# Antibody changes at the surface of a Vulcanisaeta UPF0033 protein

The antibody Fv covered a patch of strands and loops on a UPF0033 domain-containing protein from Vulcanisaeta. This surface brought together both ends of the target chain and a valine- and glycine-containing stretch between them, offering hydrophobic side chains, accessible backbone and several charges.

Target sequence: MRVGELTVDLRGIGCPYGSTLAIQNFRDAPVGSVITFILDDEECYLTLKRLFPLLGQRVIKTEEQNKVYKLSVLKVRFF

Starting design: VH: QVQLVQSGAEVKKPGASVKVSCKAFGYTFTSYWIHWVRQAPGQGLEWVGWINPDSGITNYAQKFQGRVTMTRDTSISTAYMELSRLRSDDTAVYYCARLDDDIEAFDIWGQGTMVTVSS VL: DIQMTQSPSSVSASVGDRVTIACRASESISKRLNWYQQRPGKAPQLLIYAASNLHSGVPSRFSGSGSGTDFTLTINSLQPEDFATYYCQQAQELPFTFGGGTKLEIK

Predicted complex (target, then binder):
Amino acid sequence: MRVGELTVDLRGIGCPYGSTLAIQNFRDAPVGSVITFILDDEECYLTLKRLFPLLGQRVIKTEEQNKVYKLSVLKVRFF
Amino acid sequence: QVQLVQSGAEVKKPGASVKVSCKAFGYTFTSYWIHWVRQAPGQGLEWVGWINPDSGITNYAQKFQGRVTMTRDTSISTAYMELSRLRSDDTAVYYCARLDDDIEAFDIWGQGTMVTVSS
Amino acid sequence: DIQMTQSPSSVSASVGDRVTIACRASESISKRLNWYQQRPGKAPQLLIYAASNLHSGVPSRFSGSGSGTDFTLTINSLQPEDFATYYCQQAQELPFTFGGGTKLEIK
Repeated sequence: MRVGELTVDLRGIGCPYGSTLAIQNFRDAPVGSVITFILDDEECYLTLKRLFPLLGQRVIKTEEQNKVYKLSVLKVRFF
Repeated sequence: QVQLVQSGAEVKKPGASVKVSCKAFGYTFTSYWIHWVRQAPGQGLEWVGWINPDSGITNYAQKFQGRVTMTRDTSISTAYMELSRLRSDDTAVYYCARLDDDIEAFDIWGQGTMVTVSS
Repeated sequence: DIQMTQSPSSVSASVGDRVTIACRASESISKRLNWYQQRPGKAPQLLIYAASNLHSGVPSRFSGSGSGTDFTLTINSLQPEDFATYYCQQAQELPFTFGGGTKLEIK
């Protein structure tokens, strides 16, 4: 089993449902995991980019290109 | 048999760098995080950082940020820790350890590598 | 960061004794507490994970308990090979942190 990396494709899914799915997938991951979210809704992307640090997690990579947004988040702690 | 085997002891002068290796046997190297933990003589355990051997993504303790680099070579199932600008208080045994994410614990440890930093 | 405090720092005991070692976290870690044994000159070895689960191959005389901030490791009927240093470690958040250790010596 490959530990610690998951890609969650949320394109075509708007907020708030997109951000709910993102948080659910992230909550289930072990500490040390990196989850990459792919989004095409800018407001949802910006919301998640702000939300994960507030949850005590670390955003380690962002890509913003042609209305596709990628957000890679390291799970630092359980919540 | 599952084990982690580390490179041999090192003696360094202040200001130098050291690179310690950690080779995995008997399991799928890329399936488990590798952490580095050090122990100064007669003292307790201190976490240095980790590497995901599949992705190469790392996380370092703040006190080592800027001085430590963790890498790996998946073709030989080997992790590396390099510590630069050594000073005498870096003298310690350096361990690599495998984290099993199902139990969230270090279930396999290397034998340790003594790094001595002296003038 | 979560600070882990162990007590006592050392204990003298005889073969056959029951020994209890305490570990306290500076904030709640739920049951995310591991125990390691380090024999002299050797690497640490996992004894107990998630506060109370014995790792494979660990003798049943070892047990762990606790939740939240207060945890204990108990060794029933101490054996000669149990004279070592014991460390707790929290697995709640990065950076993972260890207690200062408890050295168990033969009386």

All structures and effects described here came from computational prediction, and real binding may differ. HC and LC mark the antibody's heavy and light chains, each numbered sequentially.

At the start, HC Trp33 lay against target Val3 and Gly32, and HC Trp50 against target Leu74. LC Leu94 and LC Phe96 met target Val31, while LC Arg32 rested on target Phe78. LC Glu93 formed a salt bridge with target Arg77, and the LC backbone on either side hydrogen-bonded to the backbone of target Val76 and Phe78.

## HC W33Y

Changing HC Trp33 to tyrosine in CDR-H1 gave a predicted gain. The smaller ring stayed against target Gly32, traded target Val3 for Gly4, and added a hydrogen bond to the Gly32 backbone. Glycine leaves its backbone accessible, which probably suited a ring tipped with a hydroxyl. Although HC Glu104 lost contact with target Phe78, this became the working design.

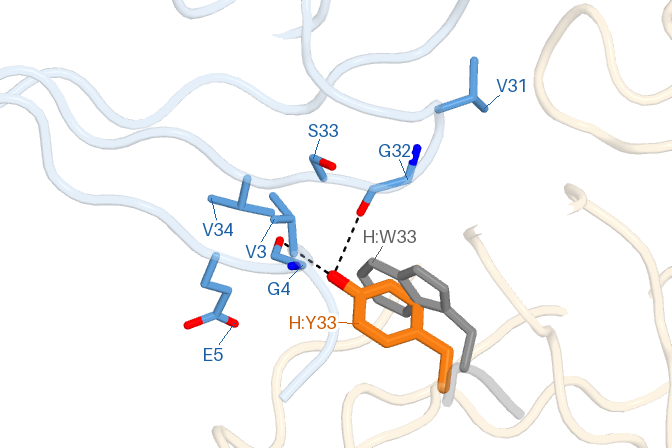
HC W33Y is shown with the old side chain in gray, the new one in orange, and target residues including Val3, Gly4 and Gly32 in blue. Each close-up shows one of several predicted models, with close polar atoms joined by dashes; the description keeps to bonds found in a majority of the models.

## HC Y33T

The HC Y33T design scored below the working design. Threonine touched target Val3 but gave up the packing on Gly4 and Gly32 and the backbone hydrogen bond. It also carries a hydroxyl, but presumably on too short a side chain to stand in for tyrosine.

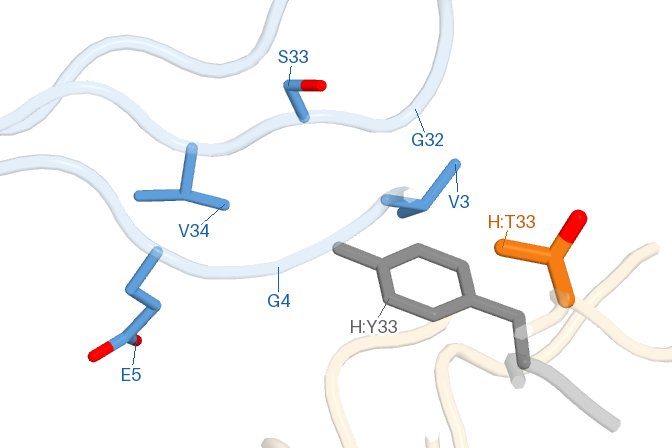
HC Y33T is shown beside target Val3, Gly4 and Gly32.

## HC D54Y

The predicted effect of HC D54Y, in CDR-H2, was negative. HC Asp54 had paired with target Arg2 at the start, but had no lasting contact in the working design, and tyrosine found none either. The cost may have been indirect, since neighbouring HC Ser55 lost its hydrogen bond to target Glu5 and HC Tyr33 left target Gly4.

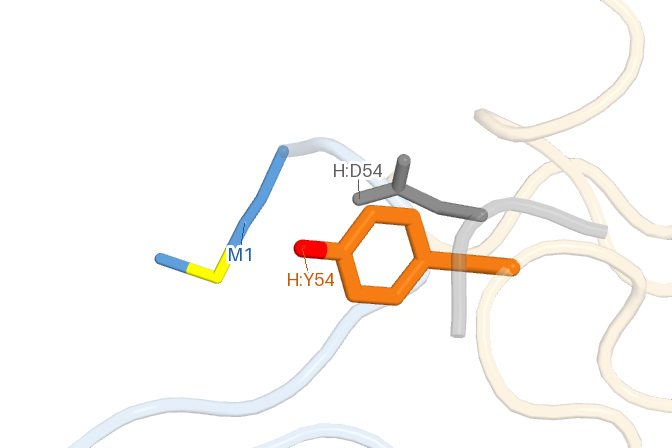
HC D54Y appears with target Met1.

## LC R32K and LC F96L

Together, LC R32K and LC F96L produced a large predicted loss. The arginine had rested on target Phe78 and the phenylalanine on target Val31, but the changed antibody could not be placed reliably on the target. Both changes kept the general chemistry while removing a flat group, so shape may have mattered, though neither could be blamed individually.

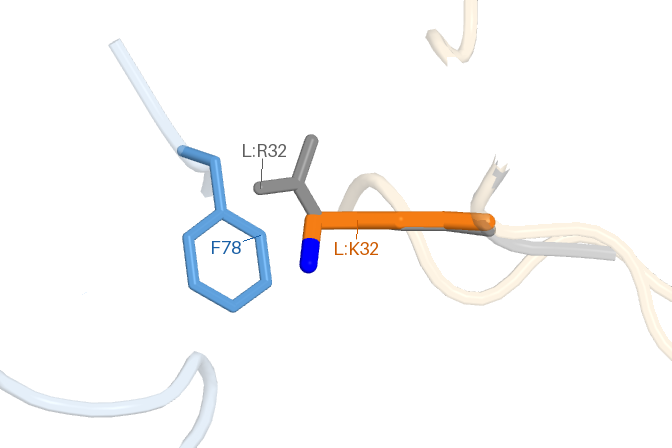
LC R32K is drawn with target Phe78.

## HC N59L and LC E93V

Combining HC N59L with LC E93V made a poorer predicted binder. HC Asn59 had only grazed target Arg58 and Leu74, and leucine merely brushed Arg58. LC Val93 lay against target Val76 and Arg77 but could not keep the glutamate's salt bridge, and LC Glu27 paired with Arg77 instead. The contacts did not reveal which change was responsible.

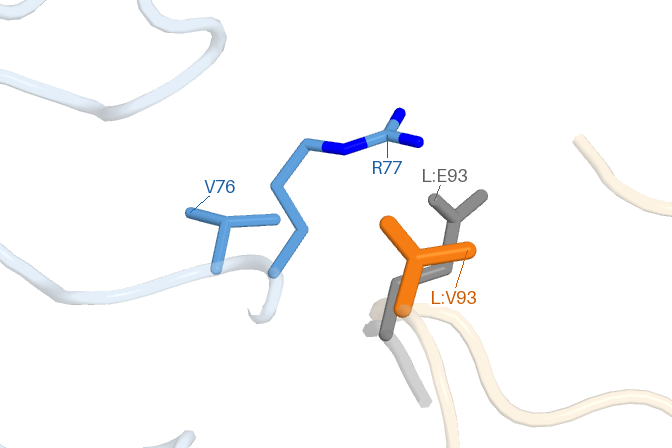
LC E93V is shown next to target Val76 and Arg77.

## HC N59Y

With HC N59Y, the design scored about level with the working design. Tyrosine settled against target Arg58 and Leu74, which asparagine had scarcely reached, while HC Tyr33 lost contact with target Gly4. The extra packing brought no net benefit, and asparagine stayed.

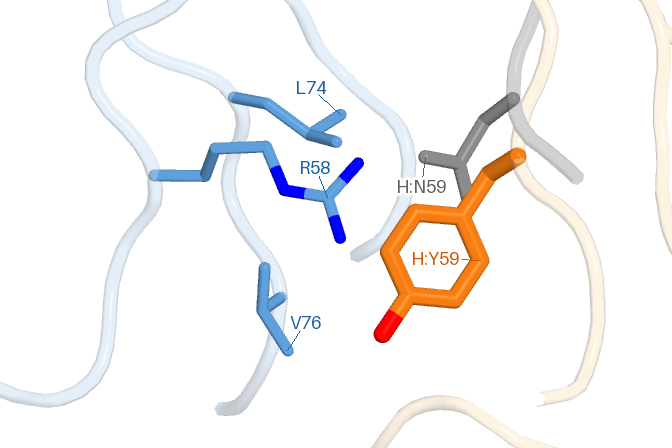
HC N59Y appears with target Arg58, Leu74 and Val76.

## HC Y33L

HC Y33L led to a predicted loss. Leucine covered target Val3 and Gly32, much as tryptophan had, but its side chain could not hydrogen-bond to the Gly32 backbone. New contacts elsewhere, including HC Ile57 on target Val34, did not compensate. This suggested that hydrophobic packing supplied only part of tyrosine's value.

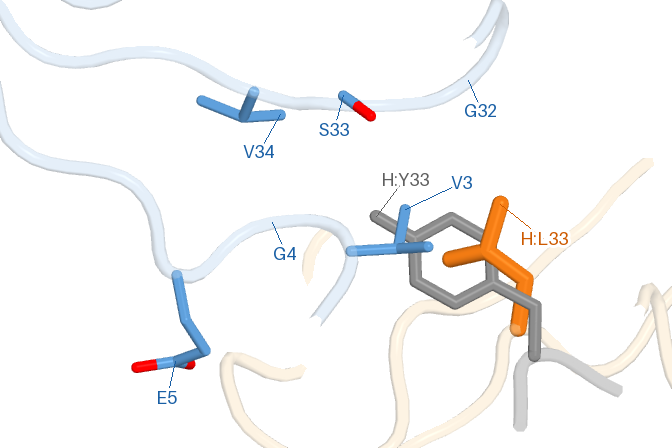
HC Y33L is drawn with target Val3, Gly4 and Gly32.

## HC D102G and LC E93A

The design carrying HC D102G and LC E93A scored above the working design. Neither aspartate nor glycine at HC position 102, in CDR-H3, held a stable contact with the target. LC Ala93 still touched target Arg77, whose salt bridge passed from LC Glu93 to LC Glu27.

The same handover had occurred in the valine-containing design, so it could not by itself explain the gain. Glycine may have eased the CDR-H3 conformation, but neither change was tested alone. Both were carried forward.

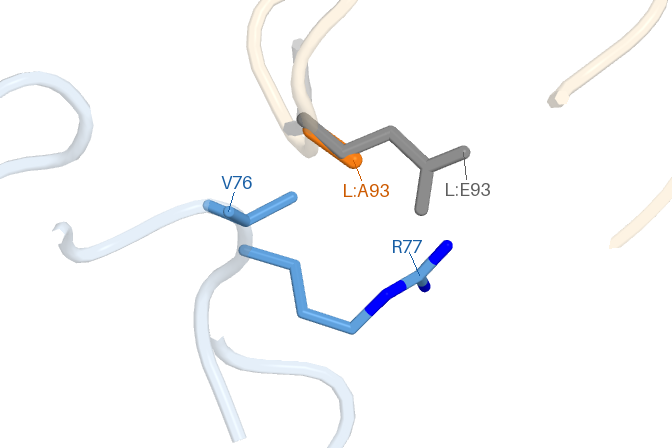
LC E93A is shown beside target Val76 and Arg77.

## HC Y33E and LC R32Y

Pairing HC Y33E with LC R32Y had a strongly negative predicted effect. LC Tyr32 kept the contact with target Phe78. HC Glu33 only skimmed target Val31, Gly32 and Ser33, losing tyrosine's packing and hydrogen bond, and other HC contacts with target Val3 and Glu5 disappeared too. A charge probably suited this uncharged spot poorly, although the LC change may also have contributed.

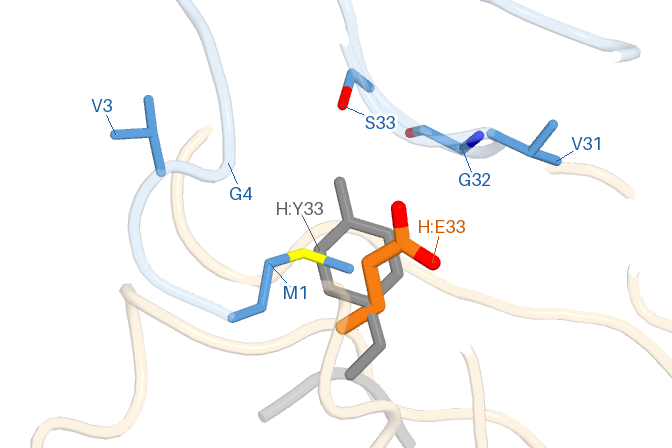
HC Y33E appears with target Val3, Gly4, Val31, Gly32 and Ser33.

## LC L94F

LC L94F, in CDR-L3, made a much better predicted binder. Phenylalanine preserved leucine's packing on target Val31 and Val76 and the backbone hydrogen bond with Val76, and it also reached target Gly32. The broader ring probably filled this hydrophobic patch more completely. Elsewhere, HC Asn59 gained a hydrogen bond to target Arg58, while HC Asp54 came near the like charge of target Glu5. The change joined the working design.

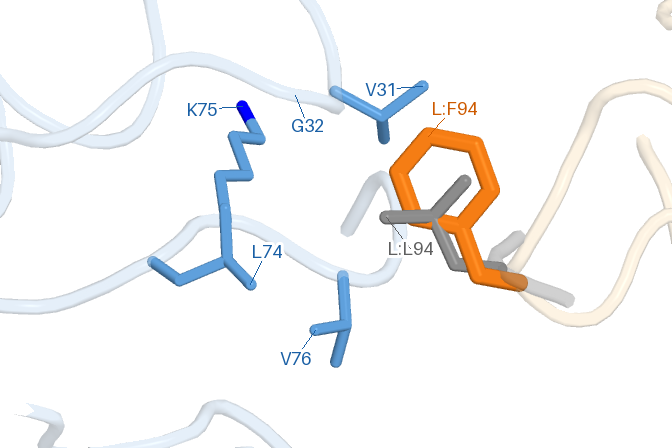
LC L94F is drawn with target Val31, Gly32 and Val76.

## HC D101N

A predicted loss followed HC D101N in CDR-H3. Aspartate had lain against target Arg2 and Val3, forming a salt bridge with the first and a hydrogen bond to the backbone of the second. Asparagine retained only the Val3 packing, and the bond between HC Ser31 and target Arg2 also went. Because the two side chains are nearly the same size, charge was the likely difference.

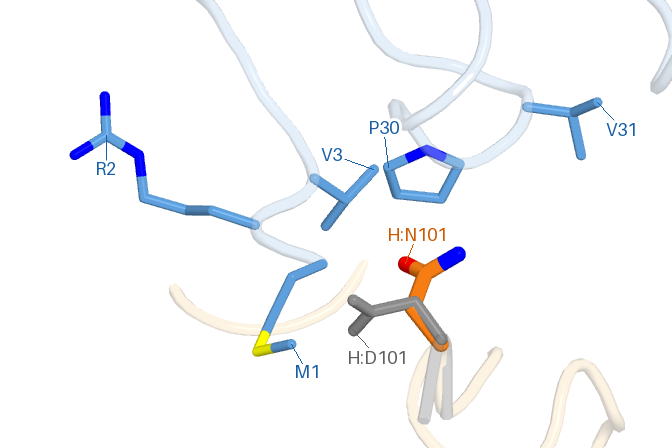
HC D101N is shown with target Arg2, Val3 and Pro30.

## HC I57N

The HC I57N design scored below the working design. Isoleucine in CDR-H2 had rested on target Glu5 and Val34, whereas asparagine hardly met either, and HC Asn52 lost its hydrogen bond to target Glu5. A polar amide was probably a poor substitute for a branched hydrocarbon lying across these strands.

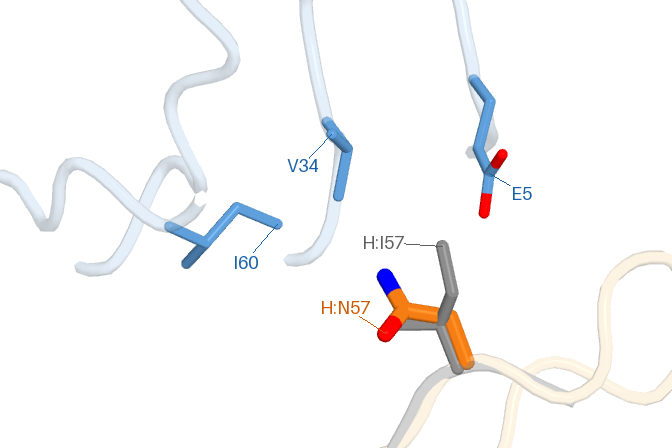
HC I57N appears beside target Glu5, Val34 and Ile60.

## HC I103P and LC F94L

For HC I103P combined with LC F94L, the predicted effect was negative. Neither residue at HC position 103 engaged the target consistently. LC Leu94 kept target Val31 and Val76 and touched Leu74, but lost Gly32, while HC Asn59 let go of target Arg58 and Leu74. This agreed with the earlier preference for phenylalanine, although proline's own effect on CDR-H3 remained unknown.

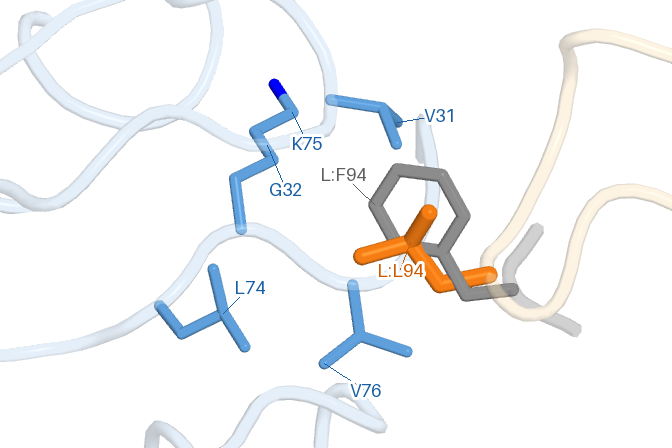
LC F94L is drawn with target Val31, Gly32, Leu74 and Val76.

## LC A91Y

LC A91Y yielded a poorer predicted binder. Like alanine, tyrosine at this CDR-L3 position made only glancing contact with target Val31 and Phe78. Meanwhile, HC Glu104 came away from target Phe78 and HC Ile57 from target Glu5. The added bulk may have disturbed its neighbours without finding useful contacts of its own.

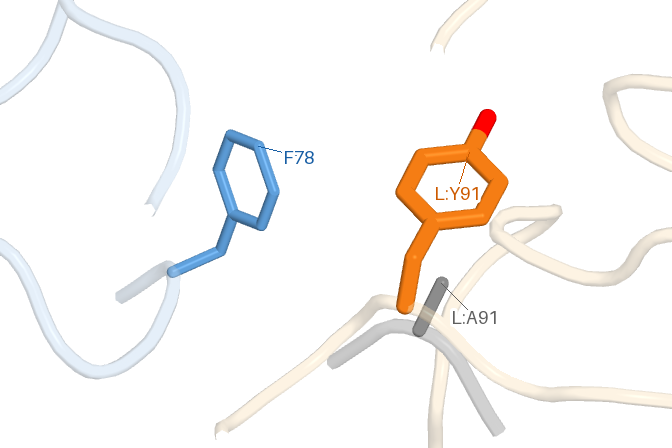
LC A91Y is shown with target Phe78.

## HC Y33G

The HC Y33G design scored far below the working design. With no side chain, glycine scarcely reached target Val3 and lost both the packing and the hydrogen bond at target Gly32. Nearby HC hydrogen bonds to target Arg2 and Glu5 also vanished as other contacts formed, suggesting that tyrosine had helped to seat the heavy chain.

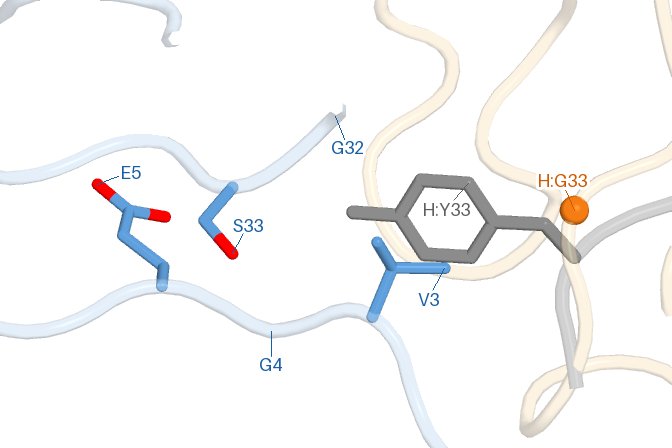
HC Y33G appears with target Val3, Glu5 and Gly32.

## The design with HC W33Y, HC D102G, LC E93A and LC L94F

The best design of the series carried these four changes. It was a far better predicted binder than the start, and its interface was modelled with confidence.

Final design: VH: QVQLVQSGAEVKKPGASVKVSCKAFGYTFTSYYIHWVRQAPGQGLEWVGWINPDSGITNYAQKFQGRVTMTRDTSISTAYMELSRLRSDDTAVYYCARLDDGIEAFDIWGQGTMVTVSS VL: DIQMTQSPSSVSASVGDRVTIACRASESISKRLNWYQQRPGKAPQLLIYAASNLHSGVPSRFSGSGSGTDFTLTINSLQPEDFATYYCQQAQAFPFTFGGGTKLEIK

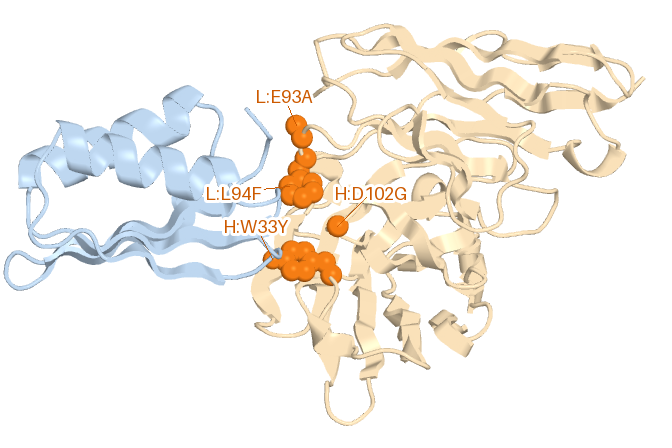
The whole complex is shown with the target in pale blue, the antibody in pale orange, and side chains that differ from the start as orange spheres.

## What this target wanted from a binder

The predictions favored aromatic side chains around target Val31 and Gly32. At HC position 33, tyrosine did best, probably because it combined packing with a backbone hydrogen bond. At LC position 94, phenylalanine did much better than leucine. HC Trp50 and LC Phe96 completed this aromatic group.

Around it, the predictions favored a negative charge at HC position 101, facing target Arg2, and a hydrophobic side chain at HC position 57, over target Glu5 and Val34. HC Asn52 and HC Ser55 supplied hydrogen bonds to target Glu5. The light chain held the target's C-terminal stretch through backbone hydrogen bonds, LC Arg32 on target Phe78, and LC Glu27 paired with target Arg77. Small residues at HC 102 and LC 93 were favored as a pair.

The changes to avoid, on these predictions, were replacing HC Tyr33, neutralizing HC Asp101, making HC Ile57 polar, and swapping LC Arg32 and LC Phe96 together for lysine and leucine. Extra aromatic bulk was also disfavored at HC 54 and LC 91, where it found little target surface to cover.